Researcher: Which surface of the target does this nanobody cover? The target is an SCP2 sterol-binding domain-containing protein from Aquidulcibacter sp.

Its sequence is: MAYRRNTIASVPFASLEWGKALMERLNLNTAYARLAATWQGAVLFQDTETCRFLWLDIYEGKCRDVAAWTSTGDPATRDAPFVFRARTAVWRRLCEGTLHPTTALATRQLKVTGNMLQVMRYAQATVAMVKSAQEVSTSWT

The starting nanobody is: QVQLVETGGGLVQPGGSLRLSCTASGFADLYDFYTWYRQAPGKQRELVAVIDTLTDKANYTDSVRGRFTISRDNTKNMVYLQMNSLKPEDTAVYYCNVFPNTSWGQGTQVTVSS

Predicted structure:
Amino acid sequence: MAYRRNTIASVPFASLEWGKALMERLNLNTAYARLAATWQGAVLFQDTETCRFLWLDIYEGKCRDVAAWTSTGDPATRDAPFVFRARTAVWRRLCEGTLHPTTALATRQLKVTGNMLQVMRYAQATVAMVKSAQEVSTSWT
Amino acid sequence: QVQLVETGGGLVQPGGSLRLSCTASGFADLYDFYTWYRQAPGKQRELVAVIDTLTDKANYTDSVRGRFTISRDNTKNMVYLQMNSLKPEDTAVYYCNVFPNTSWGQGTQVTVSS
Repeated sequence: MAYRRNTIASVPFASLEWGKALMERLNLNTAYARLAATWQGAVLFQDTETCRFLWLDIYEGKCRDVAAWTSTGDPATRDAPFVFRARTAVWRRLCEGTLHPTTALATRQLKVTGNMLQVMRYAQATVAMVKSAQEVSTSWT
Repeated sequence: QVQLVETGGGLVQPGGSLRLSCTASGFADLYDFYTWYRQAPGKQRELVAVIDTLTDKANYTDSVRGRFTISRDNTKNMVYLQMNSLKPEDTAVYYCNVFPNTSWGQGTQVTVSS
């Protein structure tokens, strides 16, 4: 019997599976590789409502590793000079393309711990990363 | 739209000081981050300083840290860049802005020469 269609299963936002899917997309994103070519340092993403953390090892335009966990405690348990924090709805709007990343930063919907001058310097790399995130089939809970 | 007017540039000797002023009009009070950039001839515009208007915390590029100070007044319509211990490599057109606005004013020329 013919299938109606095959679909790729969605994965929970900021899960390890989600992070690995993002890493694959990001490492194929040539615009990101160019825009982030001089960036060295891990980044940590936090959903403040689900208590999910996604850690990305970002080095010179590549994502080399990911880790994911949930915690109600202090997010500083893993070295990341930059922490990006937001509520679930904000992460969803970024991933769905209804909120631009630079607007989210400028209005503090996406909150940053770390050197904001450095974040601003790489704002277009952030836009490119979000475009890769928009390619991941995501479930929201 | 946001309009940005930079003033206070001029010619100064090495080791001198200048204070740049920026008048931001329009919806500038909606923005949380005021910035100074500079552009030397033949170079790309570079971010020099940022101030967070909610916390008053500032960050600087390494080449100006300790010599330049970004500040704002209580009305939030004026932003300043105090530039001390000026060097010839600080010669550039200086621009203020609010993140993430992409429109620029005419800038103000700073020239440091002996």

Modeller: It covers a mostly helical patch that includes target T102, A106, M116, L117 and M120, along with R108 in a loop. All structures and binding changes here are computed predictions, with no laboratory measurement behind them. Numbering runs sequentially along each chain, without an antibody scheme.

Researcher: What happens with L54W in the binder's CDR2 loop and P100Q in CDR3?

Modeller: The variant comes out far behind the start in the prediction. Binder L54 originally rests against target R108, and binder P100 against target T102 and A106. The variant has no reliable placement, so there are no new contacts to explain the loss.

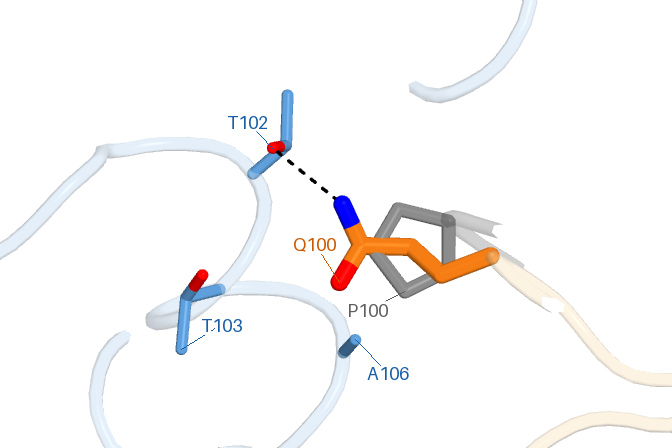
P100Q is shown near target T102, T103 and A106, with the old side chain gray, the new one orange and target residues blue. In every panel, a dashed line is a polar contact in that particular model; a bond that most other predictions lack is treated as absent in the text.

Researcher: What about D52N in CDR2 with T102E in the binder's CDR3?

Modeller: Predicted affinity decreases sharply, and the start stays. Binder D52 forms a salt bridge with target R108, while the binder's own T102 has no steady contact. The new pose is uncertain, but neutral asparagine cannot keep that charge pairing, which may contribute.

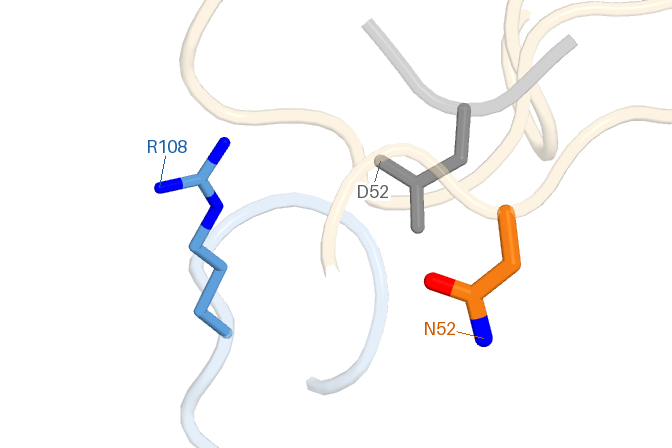
D52N is shown beside target R108.

Researcher: And D52N together with L54Y and, in CDR3, F99I?

Modeller: This is predicted to be very damaging, with no dependable pose. Besides changing two neighbours of target R108, it removes the binder F99 ring that lies on target T102, A106, M120 and A123. Any of the three edits could be responsible, and none is kept.

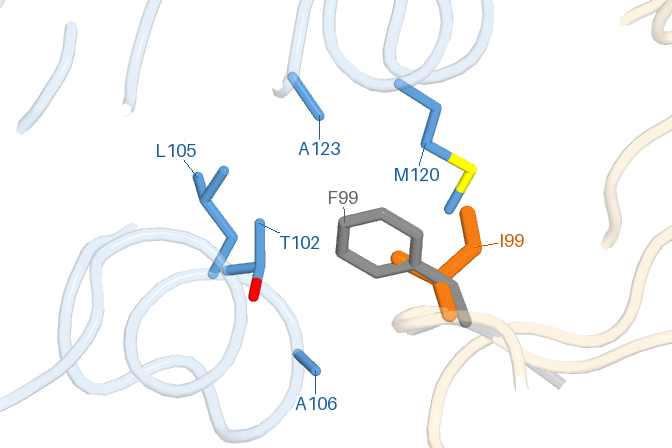
F99I is laid onto the earlier design's pose near target T102, A106, M120 and A123.

Researcher: How do L30R and Y31E in CDR1 fare?

Modeller: They come out ahead in the prediction, giving the best design so far. Neither original residue touches the target steadily, nor does binder R30. Binder E31 now hydrogen-bonds through its backbone to target R108, while binder D32 loses its salt bridge to that arginine. The loop may sit more favorably, though these contacts alone do not explain the gain.

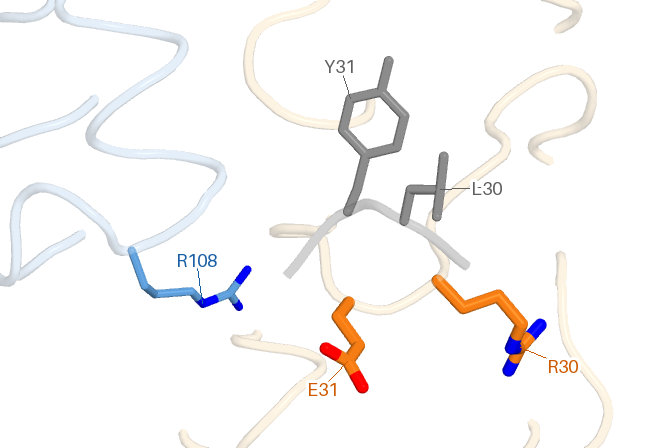
Y31E and L30R are shown with target R108.

Researcher: With those carried forward, what do D32T in CDR1 and N59H in CDR2 do?

Modeller: Predicted affinity increases, and both are kept. Binder D32 only grazes target R108 by this stage, whereas T32 hydrogen-bonds to it through the binder backbone. Binder N59 brushes target N115, M116 and L117, while H59 sits against N115 and hydrogen-bonds to it. Firmer polar contacts plausibly outweigh binder F99 leaving target A123, but neither edit can take sole credit.

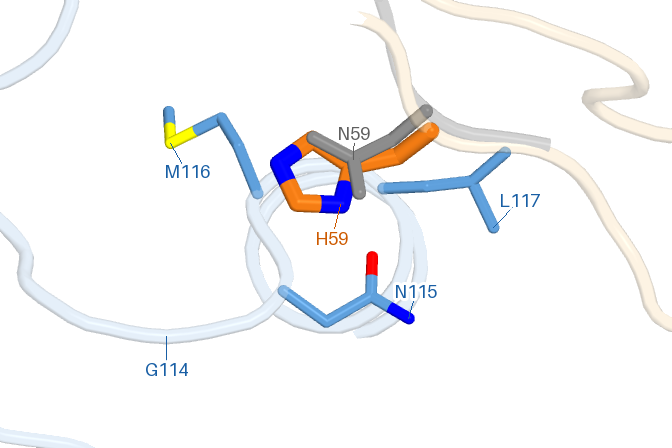
N59H is shown among target G114, N115, M116 and L117.

Researcher: What follows from F33M in CDR1 plus H59T?

Modeller: The pair is predicted to destabilize the complex greatly and is dropped. Binder M33 still meets target M116 and M120 but lacks the phenylalanine's contact with target R108. Binder T59 gives up target N115 for L117, and binder T61 loses a hydrogen bond to target R121. The added nonpolar contacts seem a poor replacement.

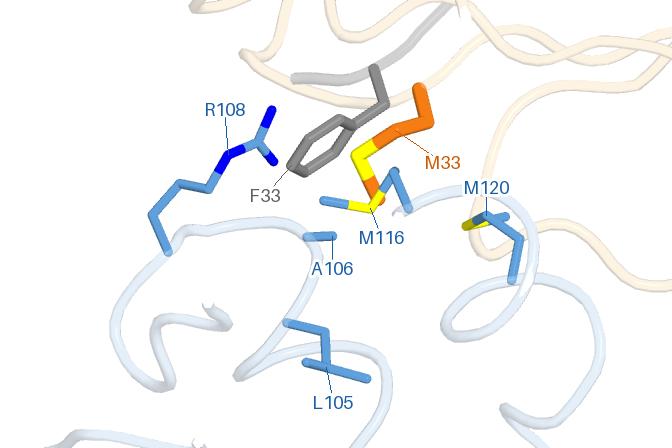
F33M is shown near target R108, M116 and M120.

Researcher: What about L54E, F99Y and T102D on the binder?

Modeller: Together they are predicted to be advantageous, and all join the best design so far. Binder E54 lies along target R108 as leucine does, but adds a salt bridge, and binder T53 gains a hydrogen bond to the same arginine. Binder Y99 keeps a ring on target T102, A106 and M120 while losing L105. Binder D102 makes no steady contact, and binder H59 loses its bond to target N115. Better charge pairing around the arginine is a likely contributor, although it is not isolated.

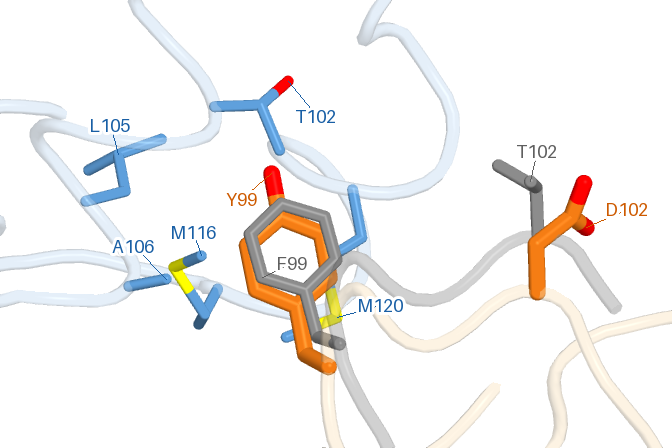
Binder edits F99Y and T102D are shown with target T102, L105, A106 and M120.

Researcher: From there, how do F33R and T35S in CDR1 do?

Modeller: They fall far behind in the prediction and are discarded. Binder F33 covers target M116 and M120, and binder T35 also touches M120. No trustworthy pose emerges, but a charge facing methionines and the loss of threonine's methyl group could both suit this greasy patch poorly.

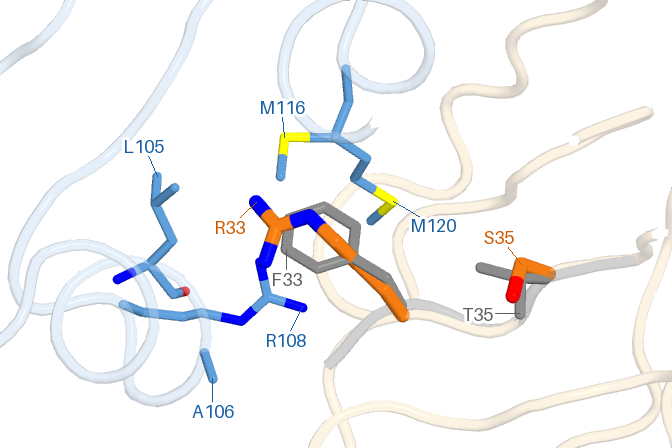
F33R and T35S are laid onto the earlier design's pose near target M116 and M120.

Researcher: Suppose E54L, H59N and Y99F restore three starting residues?

Modeller: Predicted affinity decreases, so the reversions are not kept. Binder L54 still touches target R108 but has no salt bridge, and binder N59 lacks the hydrogen bond that H59 now makes to the backbone of target G114. Binder F99 adds target L105 and A123, while binder T32 loses its bond to the backbone of target A106. Wider packing apparently does not repay the polar losses.

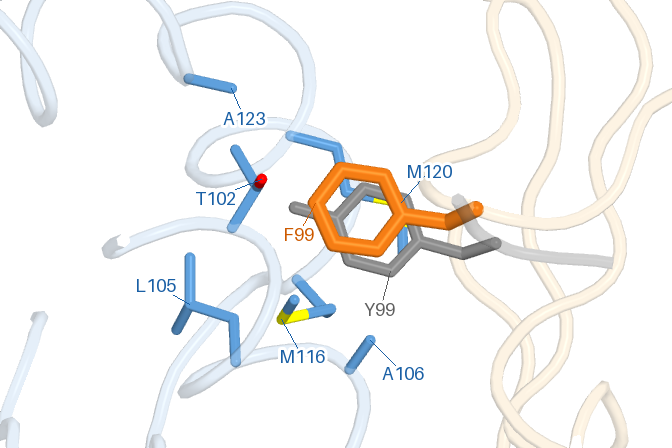
Y99F is shown against target T102, L105, A106, M120 and A123.

Researcher: What is the result of T32Y with T53E in CDR2?

Modeller: They are predicted to be highly damaging and are set aside. Binder Y32 lies across target A106, T107 and R108 without the hydrogen bonds seen with threonine. Binder E53 hardly reaches target R108, to which T53 hydrogen-bonds. An acid near an arginine does not guarantee a salt bridge, since the geometry must also fit.

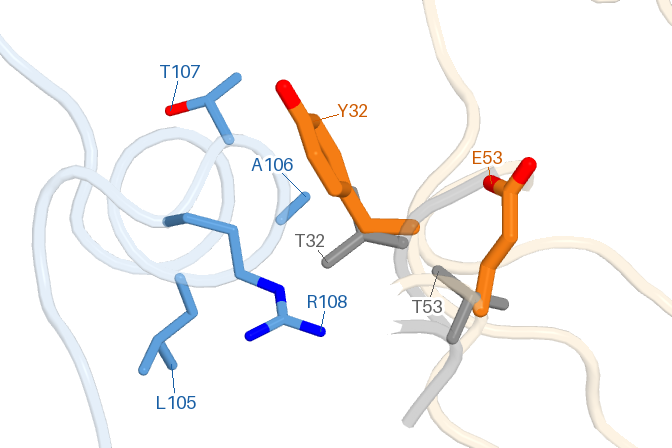
T32Y and T53E are shown beside target A106, T107 and R108.

Researcher: And D52P with E54D?

Modeller: Predicted affinity drops steeply, so binder D52 and E54 stay. Both form salt bridges with target R108. Proline removes one charge and constrains the backbone, while aspartate shortens the reach of the other. That explanation is an inference, as the variant cannot be placed reliably.

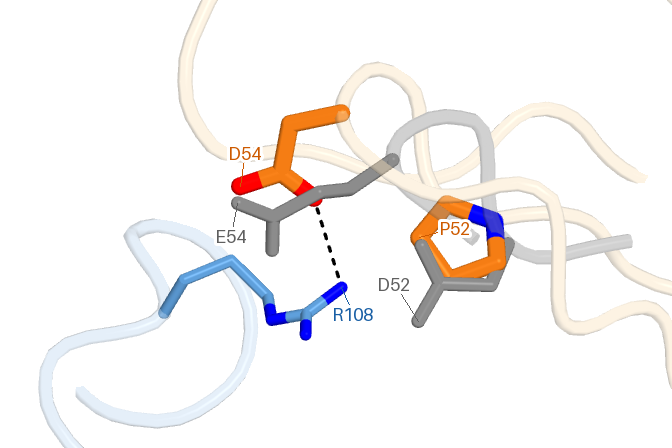
E54D and D52P are shown with target R108.

Researcher: How does the combination of F33Q, D52I and Y99R compare?

Modeller: It comes out far behind the best design so far in the prediction, with no convincing pose. Binder F33 and Y99 both rest on target M120, and binder D52 pairs with target R108. The edits put polar groups where rings sit and a hydrocarbon where an acid sits, probably mismatching both surfaces.

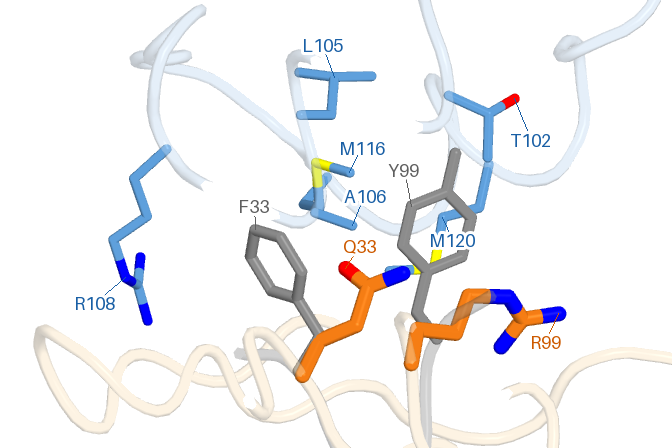
Y99R and F33Q are laid onto the earlier design's pose near target T102, A106, M116 and M120.

Researcher: What do F33Y and Y99I give?

Modeller: Strong destabilization of the complex is predicted, and neither is retained. Binder Y33 gains a hydrogen bond to target R108 but leaves M120. Binder I99 holds only target M120, losing T102 and A106, and binder T32 also loses target A106. The new bond seems too little to offset the lost coverage.

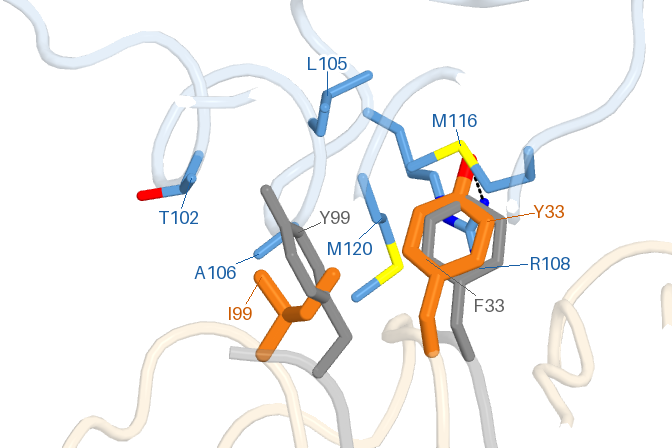
Y99I and F33Y are shown with target T102, A106, R108 and M120.

Researcher: And T32I with F33L?

Modeller: There is a large decrease in predicted affinity, leaving the best design so far unchanged. Binder I32 touches target R108 but loses A106 and the hydrogen bonds at that position. Binder L33 keeps target M116, yet both it and binder T35 lose target M120. Binder T53 also loses its bond to target R108. Being hydrophobic is apparently not enough here without the matching shape.

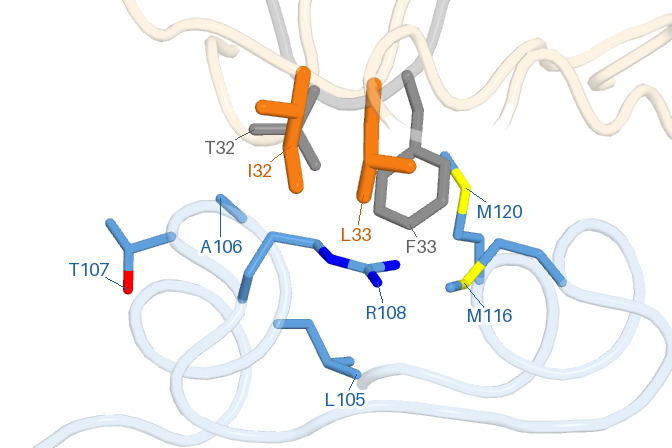
T32I and F33L are shown near target A106, R108, M116 and M120.

Researcher: What about V50F in CDR2 with Y99V?

Modeller: The prediction puts this variant far behind, and it is not kept. Binder V50 nestles against target M116, L117 and M120, and binder Y99 spans target T102, A106 and M120. Phenylalanine may crowd the first site and valine underfill the second, but the pose is too uncertain to tell.

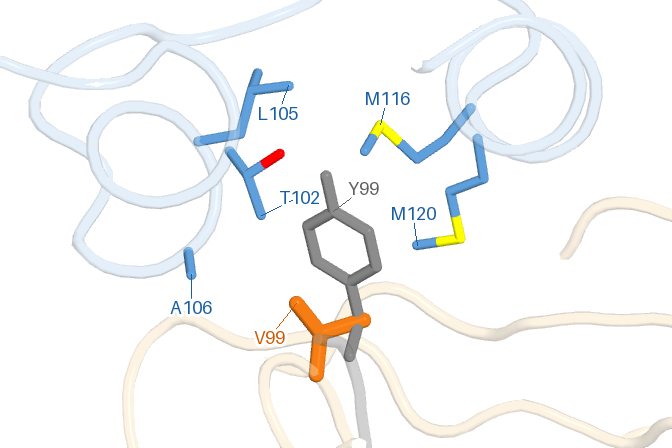
Y99V is laid onto the earlier design's pose near target T102, A106 and M120.

Researcher: Which design is best overall?

Modeller: The one carrying binder edits L30R, Y31E, D32T, L54E, N59H, F99Y and T102D. It comes out far ahead of the start in the prediction, with a confidently modelled interface.

Its sequence is: QVQLVETGGGLVQPGGSLRLSCTASGFADRETFYTWYRQAPGKQRELVAVIDTETDKAHYTDSVRGRFTISRDNTKNMVYLQMNSLKPEDTAVYYCNVYPNDSWGQGTQVTVSS

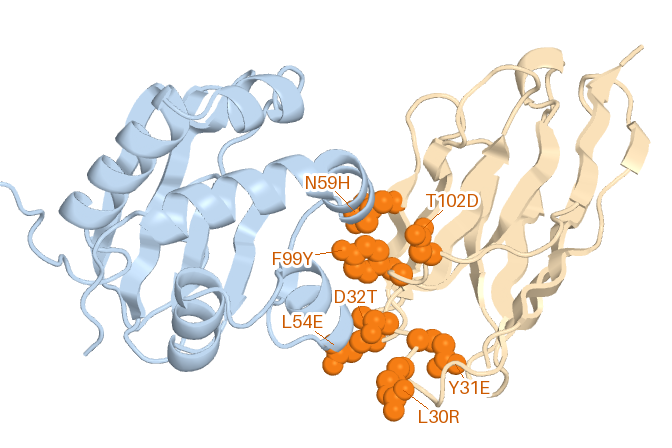
The whole final complex is shown with the target pale blue, the binder pale orange and side chains that differ from the start as orange spheres.

Researcher: So what does this target want from a binder?

Modeller: The predictions favor acidic and polar partners around target R108: binder D52 and E54 for salt bridges, and T53 for a hydrogen bond. Over target M116, L117 and M120, they favor nonpolar packing from binder F33, L47 and a compact V50, helped by T35. An aromatic ring at binder position 99, beside P100, covers target T102 and A106. Binder T32, H59 and T61 add hydrogen bonds to target A106, G114 and R121, respectively.

The predictions argue against removing the acid at binder position 52, replacing F33, losing the ring at 99 or putting a bulky side chain at 32. Since every variant combines edits, these preferences are inferred from patterns across variants, and no single edit's effect is established.